# Substitutions in a nanobody against acylphosphatase

The target is an acylphosphatase from Gammaproteobacteria.

Target sequence: MFLTVLKSRKIVVSGKVQGVYYRASTREVARQLGLTGWVKNMSNGDVEAITCGESADLDALQKWMQTGPDGASVTALQASEVEMQAFSDFSIIR

Starting nanobody, numbered sequentially along the chain: QVQLQESGGGLVQPGGSLRLSCAASGTTSKLVLAGWYRQAPGKERELVASIFLRRNPKYAESVEGRFTISRDNVKNTLYLQMNSLKPEDTAMYYCRDDLRDSWGQGTQVTVSS

Here is the predicted structure of the unmutated complex.
């Protein structure tokens, strides 16, 4: 018998990541992977996401976020496990 | 862990068509970045086609115009429609989930008179 274990992860990406449809693409990928949470632009030019789901799907999203959509140029990605947070969907927030 | 199962291979005459399928299971999440690769005897495995979500297909030059990659999001299944097959298309064809680094077992395609 296997139980589904949900985790929450904070992912912050730096580089040319704002104004290149990064948030919209991240939402689309996250939804296909069955992840919930949100993504936002930060005032320092970074993009931040808080995501919730199974570890394998979080890893898949994180791997995609290393590259992002065409037009993006990711120079750094930081990820950490955070306190479990529940969400109903995956949103773009301000 | 995602599991991938290919089907649809077989023996076909030059000029014929085949449709390969790759069913993803072992997870409820959908394929996002995935593709078809092939390996002929004595050759390196090569990318044939890849697709991001349900759009932005990319193809090897040798198959462009003849092969079409697609996905069925409801069935979580990746397809490769192969038309105008040539003997040089003979290979073992593999499905890959590029984000999870998962491979199927392969399905043989043989194009011969």
């Amino acid at each position: 018998m296997f139980l589904t274990v949900l985790k929450s992860r904070k992912i912050v990406v730096s580089g040319k990541v704002q104004g290149v449809y990064y948030r919209a693409s991240t939402r689309e990928v996250a939804r296909q992977l069955g992840l919930t949470g949100w993504v936002k632009n930060m005032s320092n030019g970074d993009v931040e996401a808080i995501t919730c789901g199974e570890s394998a799907d979080l890893d898949a999203l994180q791997k995609w976020m290393q590259t992002g959509p065409d037009g993006a140029s990711v120079t750094a990605l930081q990820a950490s496990e955070v306190e479990m947070q529940a969400f109903s969907d995956f949103s773009i927030i301000r | 862990q995602v599991q991938l199962q290919e089907s649809g291979g077989g023996l076909v005459q030059p000029g014929g068509s085949l449709r390969l399928s790759c069913a993803a299971s072992g997870t409820t999440s959908k394929l996002v970045l995935a593709g078809w690769y092939r390996q002929a005897p004595g050759k390196e495995r090569e990318l044939v086609a890849s697709i991001f979500l349900r759009r932005n297909p990319k193809y090897a030059e040798s198959v462009e115009g003849r092969f079409t990659i697609s996905r069925d999001n409801v069935k979580n299944t990746l397809y490769l429609q192969m038309n105008s097959l040539k003997p040089e298309d003979t290979a073992m064809y593999y499905c890959r989930d590029d984000l999870r680094d998962s491979w199927g077992q392969g399905t043989q395609v043989t194009v011969s008179s």

Nothing here has been measured: the structures and binding outcomes are all predictions.

## L53V

Which binds more strongly, the L53V candidate or its parent, the starting design? The parent is predicted to, by a wide margin. In the binder's CDR2 loop, L53 rests against target E28 and Q32, whereas the valine candidate has no reliable placement. Valine is shorter and branches next to the backbone, so it may not reach those residues in this arrangement.

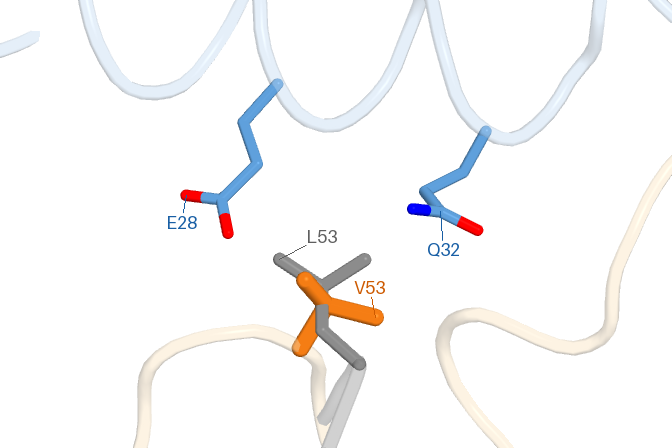
L53V laid onto the parent's pose, with the old side chain gray, the new one orange, and target E28 and Q32 blue. In every panel, a dashed line is a polar contact in that particular model; the description keeps to bonds found in a majority of the models.

## V32I, L53V and R54S

Is combining V32I, L53V and R54S favourable or unfavourable? Strongly unfavourable, the prediction says. In the parent, binder V32 in CDR1 meets target V29 and L33, while binder R54 has no steady partner. The candidate cannot be placed with confidence, and L53V alone could account for that.

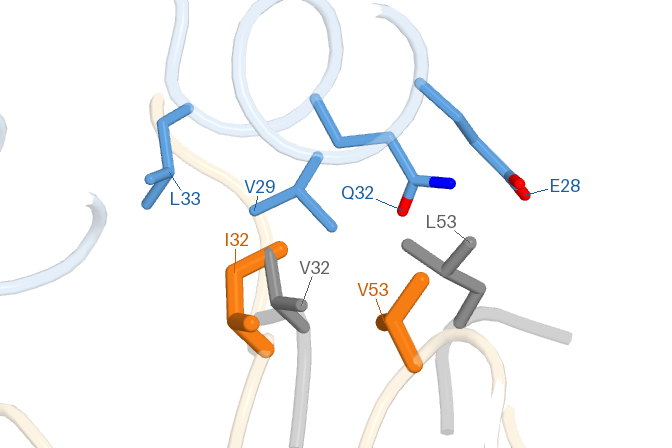
V32I and L53V beside target E28, V29, Q32 and L33.

## R54S

Would R54S alone compromise the binder's hold? Unlikely: the modelled hold tightens, and this candidate becomes the parent. Neither arginine nor serine at this CDR2 position touches the target consistently, so the contacts do not explain the gain.

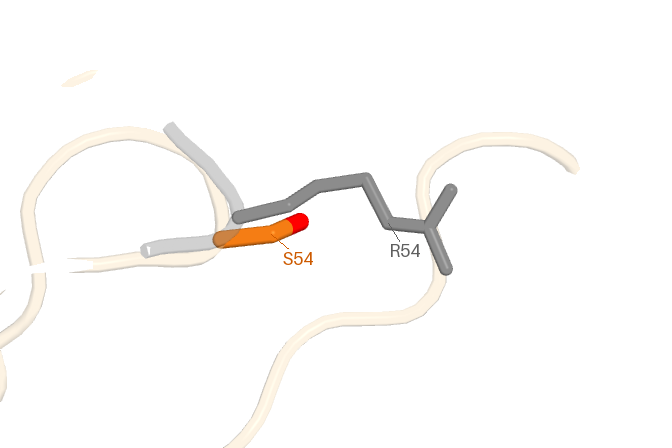
R54S, with no target residue near enough to draw.

## V32I, L53V and N56K

Do V32I, L53V and N56K make a favourable change? No, predicted binding is far worse. Binder N56 in CDR2 has no stable contact to lose, but the other substitutions both alter side chains lying against the target's E28 to L33 stretch. No dependable complex emerges, so their separate effects are unclear.

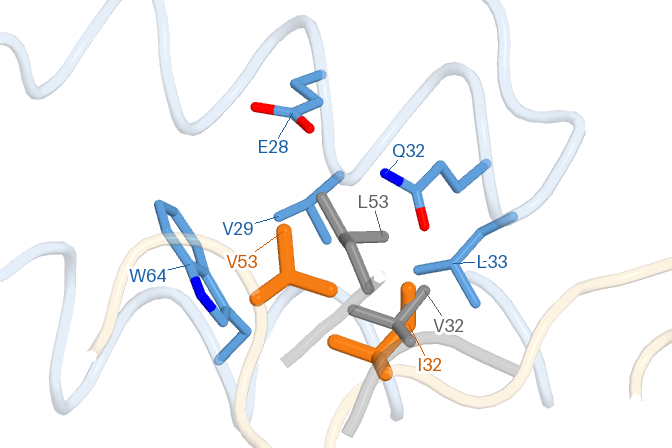
V32I and L53V near target E28, V29, Q32, L33 and W64.

## L53V with S54 in place

Would L53V help or hurt now that the parent carries S54? It is predicted to hurt badly. Leucine still lies against target E28 and Q32, and valine again leaves the binding position uncertain. Removing the neighbouring arginine is evidently not enough to accommodate it.

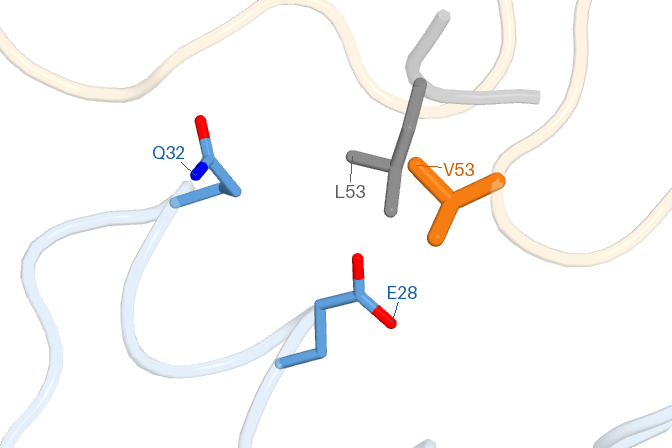
L53V laid onto the parent's pose beside target E28 and Q32.

## V32I, L33Y and D101E

Which binds more strongly, the parent or a candidate with V32I, L33Y and D101E? The parent is computed to be far stronger. Its V32 touches target V29 and L33, its own L33 has no steady contact, and its CDR3 residue D101 forms a salt bridge with target K63. Glutamate keeps that charge, so added bulk in CDR1 is a plausible culprit, but without a trustworthy pose this remains a guess.

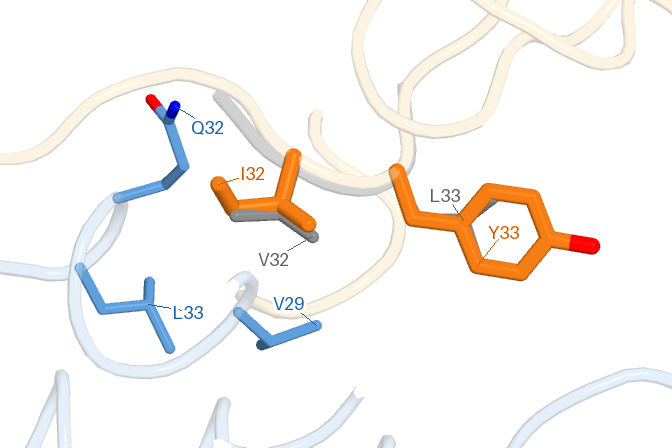
Binder substitutions V32I and L33Y near target V29, Q32 and L33.

## V32I, D98E and D101E

Are V32I, D98E and D101E together favourable or unfavourable? Unfavourable, by prediction. Binder I32 adds target Q32 to valine's contacts, and binder E101 keeps the salt bridge with target K63. However, binder D98 has a backbone hydrogen bond to that lysine, which E98 only grazes. Binder R96 no longer sits near the lysine's like charge, but any relief appears insufficient.

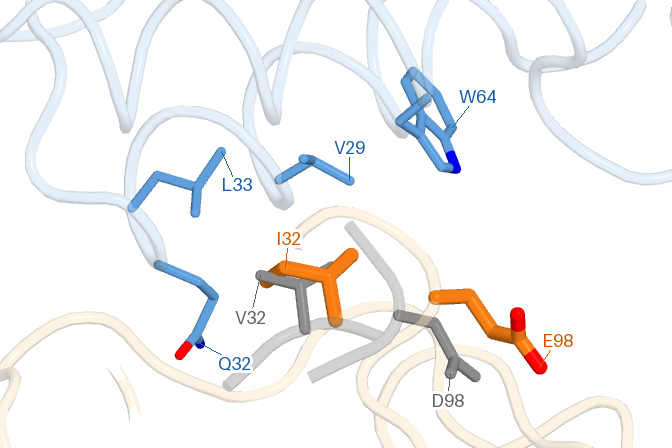
V32I and D98E with target V29, Q32, L33 and W64.

## L99F

Would L99F loosen the binder's hold? Yes, the expected loss is large. Binder L99 in CDR3 nestles against A60, K63 and W64 on a target helix, and with phenylalanine no convincing pose is found. Both residues are hydrophobic, which suggests that the rigid ring is too bulky for this spot.

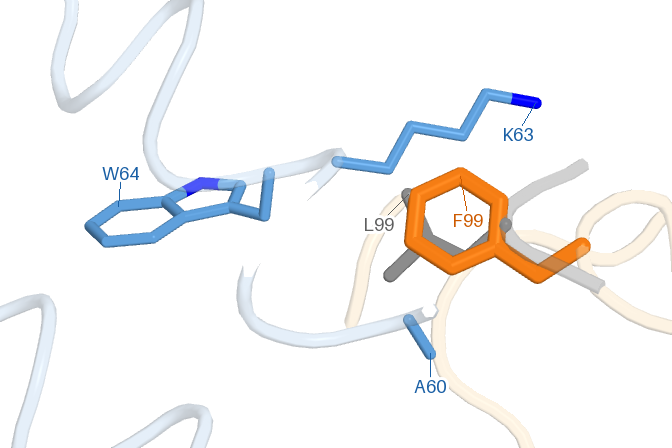
L99F beside target A60, K63 and W64.

## V32I

Is V32I a favourable change on its own? No, it is predicted to weaken binding. Isoleucine keeps valine's contacts with target V29 and L33 and also reaches target Q32, to which binder N73 gains a hydrogen bond. Those additions do not explain a loss, though the extra methyl group may crowd the helix.

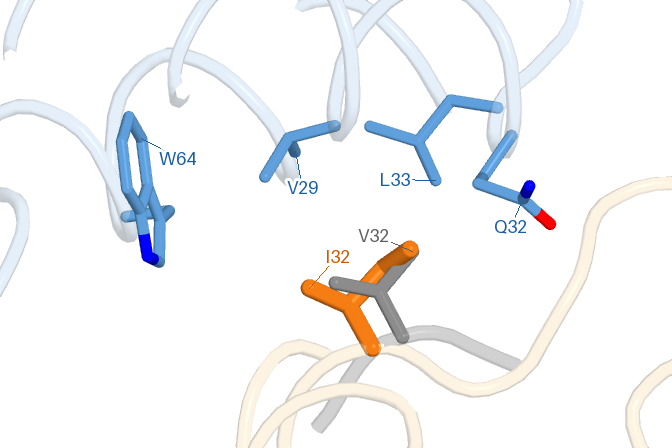
V32I among target V29, Q32, L33 and W64.

## L99I

Would L99I help or hurt the interaction? It hurts in the prediction. Isoleucine still touches target A60 and W64, but trades leucine's packing against target K63 for a backbone hydrogen bond. Binder R96 also leaves that lysine's vicinity. Since leucine and isoleucine are the same size, branching next to the backbone is the likely drawback.

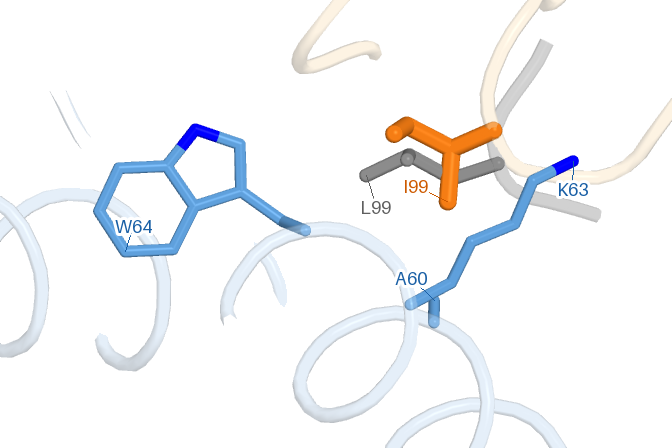
L99I beside target A60, K63 and W64.

## S29Y

Which holds the target more strongly, S29Y or the parent? The parent, by a large predicted margin. Binder S29 in CDR1 tucks against target L33 and hydrogen-bonds to target D57. Tyrosine makes no lasting contact, and the salt bridge from binder D101 to target K63 disappears too. The ring probably cannot put its hydroxyl where serine does.

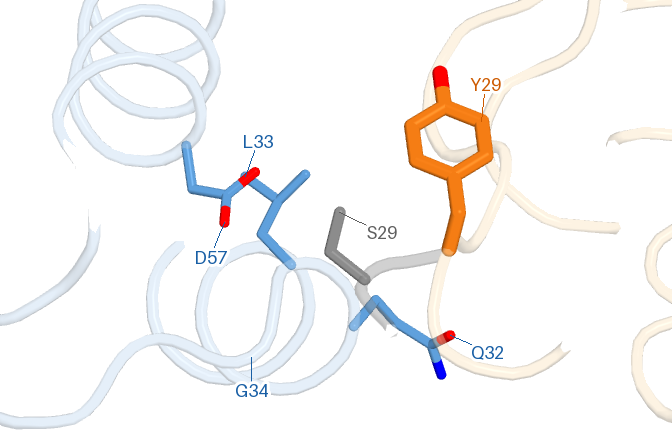
S29Y near target Q32, L33, G34 and D57.

## L99V

Is L99V favourable or unfavourable? It is computed to be highly unfavourable. Valine retains target A60 and W64 but loses K63, and binder D98 loses its backbone hydrogen bond to that lysine. Neither a new salt bridge from binder K58 to target D70 nor the separation of binder R96 from target K63 makes up the difference. Branching near the backbone again seems a poor fit.

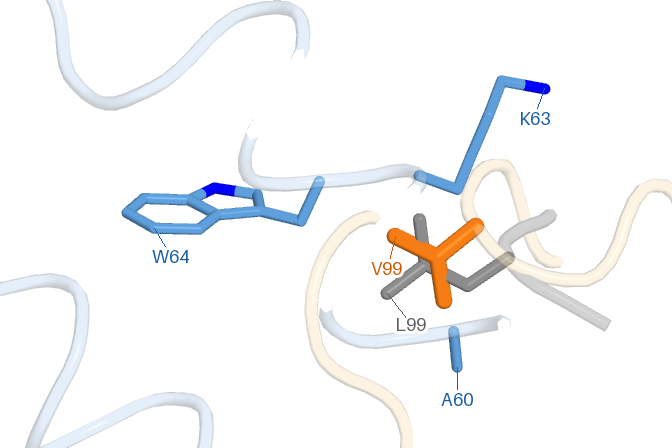
L99V beside target A60, K63 and W64.

## L53V, N56K and L99A

Would L53V, N56K and L99A together compromise the hold? Unlikely: it is predicted to tighten, and all three substitutions join R54S in the new parent.

The interface rearranges. Binder A99 keeps only target A60 from leucine's contacts. Binder V53 leaves target E28 and Q32 for V29 and a backbone hydrogen bond to W64, while binder K56 just brushes target D70. Elsewhere, binder S29 gains a hydrogen bond to the backbone of target L33, and binder V32 and L33 reach target Q32 and K63, respectively. Binder F52 gives up target V29, and binder R55 its salt bridge with target E28.

Perhaps the small alanine lets the nanobody settle into a position that suits valine at 53. Neither L99A nor N56K is tested alone, however, so the credit belongs to the combination.

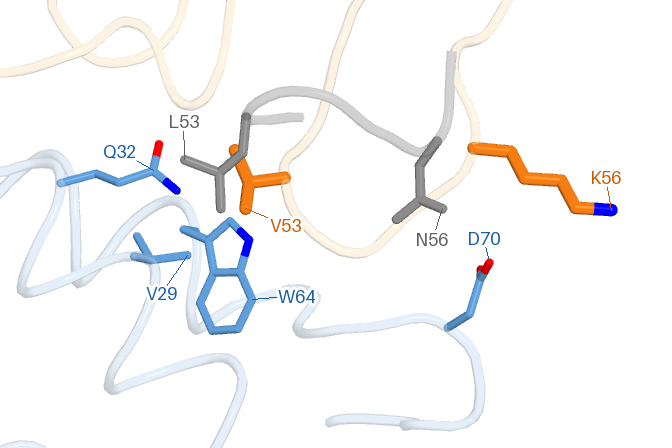
L53V and N56K, with the old binder laid onto the new pose, near target V29, Q32, W64 and D70.

## S29R

Is S29R a favourable change? No, modelled binding weakens. Arginine preserves serine's contacts with target L33, adds packing against target G34 and D57, and replaces the hydrogen bond to D57 with a salt bridge. The contacts alone do not explain the loss; confining a long, flexible side chain may cost more than it returns.

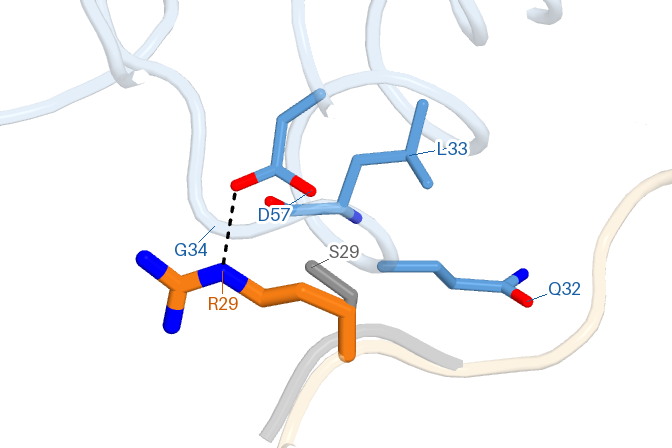
S29R near target Q32, L33, G34 and D57.

## S29G, V32Y and K56R

Would S29G, V32Y and K56R help or hurt? They are expected to hurt greatly, and the candidate has no well-defined pose. Glycine removes the hydroxyl that bonds to target D57, and tyrosine puts a large ring where valine meets target V29, Q32 and L33. Arginine keeps the positive charge that sits near target D70 in the parent. The CDR1 substitutions look the likelier causes, though neither is isolated.

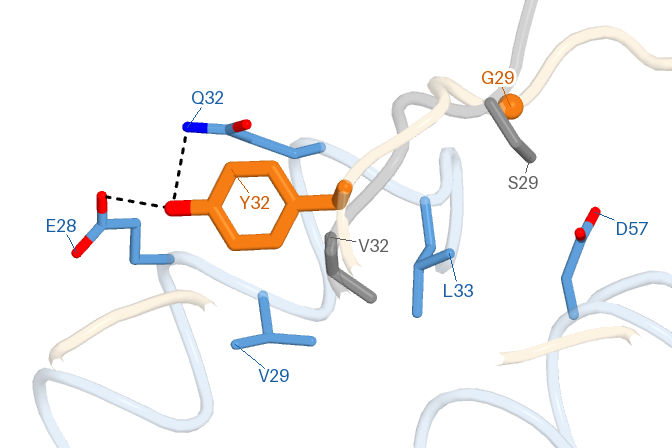
V32Y and S29G with target E28, V29, Q32, L33 and D57.

## V32Y, A99T and D101K

Which binds more strongly, the parent or a candidate with V32Y, A99T and D101K? The prediction heavily favours the parent, and leaves the candidate's placement unresolved. Each substitution could contribute: tyrosine may crowd the helix around target V29, threonine adds a branch where alanine meets target A60, and lysine reverses the charge that pairs with target K63.

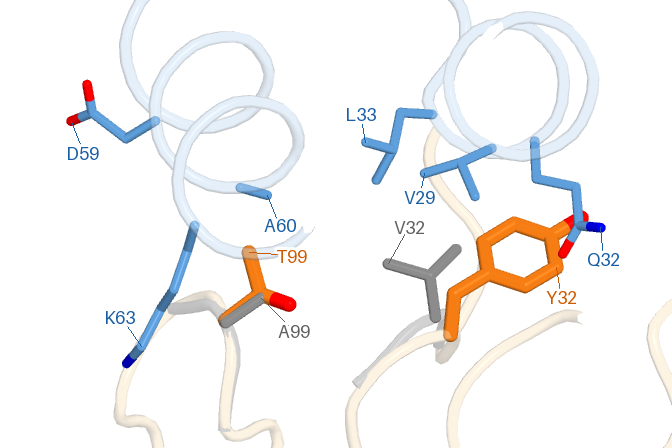
V32Y and A99T laid onto the parent's pose near target V29, Q32, L33, D59, A60 and K63.

## K30R, F52P and V53L

Are K30R, F52P and V53L favourable or unfavourable together? Very unfavourable, as modelled. Binder R30 keeps lysine's packing and backbone hydrogen bond with target Q32, and binder L53 keeps valine's contacts while adding Q32. Proline, though, loses the contacts that binder F52 makes with target W64 and T67.

Binder S54 also lets go of target S25 and P69, and binder V32 of target Q32, although binder K56 engages target D70 more closely. Losing the aromatic ring and constraining CDR2 with proline is a plausible cause, but F52P is not tested alone.

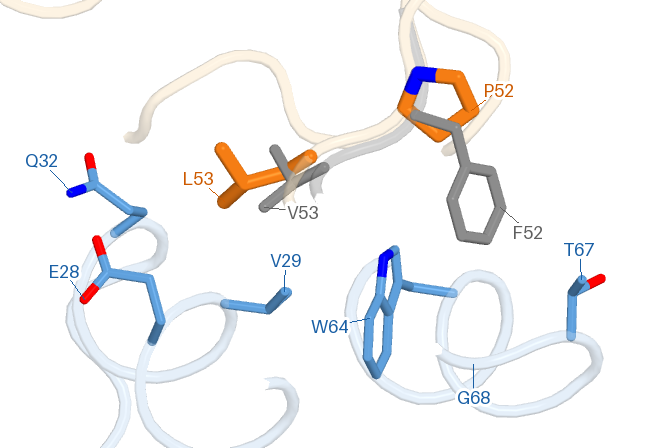
V53L and F52P near target E28, V29, Q32, W64, T67 and G68.

## What this target wants from a binder

The best design carries L53V, R54S, N56K and L99A. It is predicted to bind far better than the start, with a confidently modelled interface.

Final sequence: QVQLQESGGGLVQPGGSLRLSCAASGTTSKLVLAGWYRQAPGKERELVASIFVSRKPKYAESVEGRFTISRDNVKNTLYLQMNSLKPEDTAMYYCRDDARDSWGQGTQVTVSS

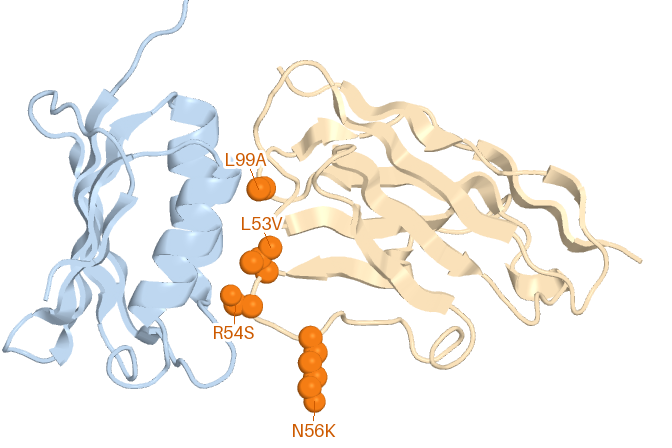
The final complex, with the target pale blue, the binder pale orange and the changed side chains as orange spheres.

The predictions favour compact side chains against the target's helices. In CDR1, that means serine at 29, bonding to target D57 and the backbone of L33, and valine at 32 against target V29, Q32 and L33. Binder K30 and framework R71 add hydrogen bonds to target Q32.

In CDR2, the favoured design sets aromatic F52 against target W64 and T67, and V53 against target V29. Small, polar S54 bonds to target S25 and D70, while R55 reaches along the target loop, bonding to the backbone of G68, P69 and A72 and forming a salt bridge with D70.

In CDR3, it places A99 against target A60 amid complementary charges: binder R100 pairs with target D57, and binder D101 with target K63, which also receives a backbone hydrogen bond from binder D98.

The predictions argue against larger residues at binder positions 29 and 32, a ring or a branch next to the backbone at 99, and, less certainly, proline at 52 or a positive charge at 101. They favour valine at 53 only in company with K56 and A99, so those substitutions are best carried together.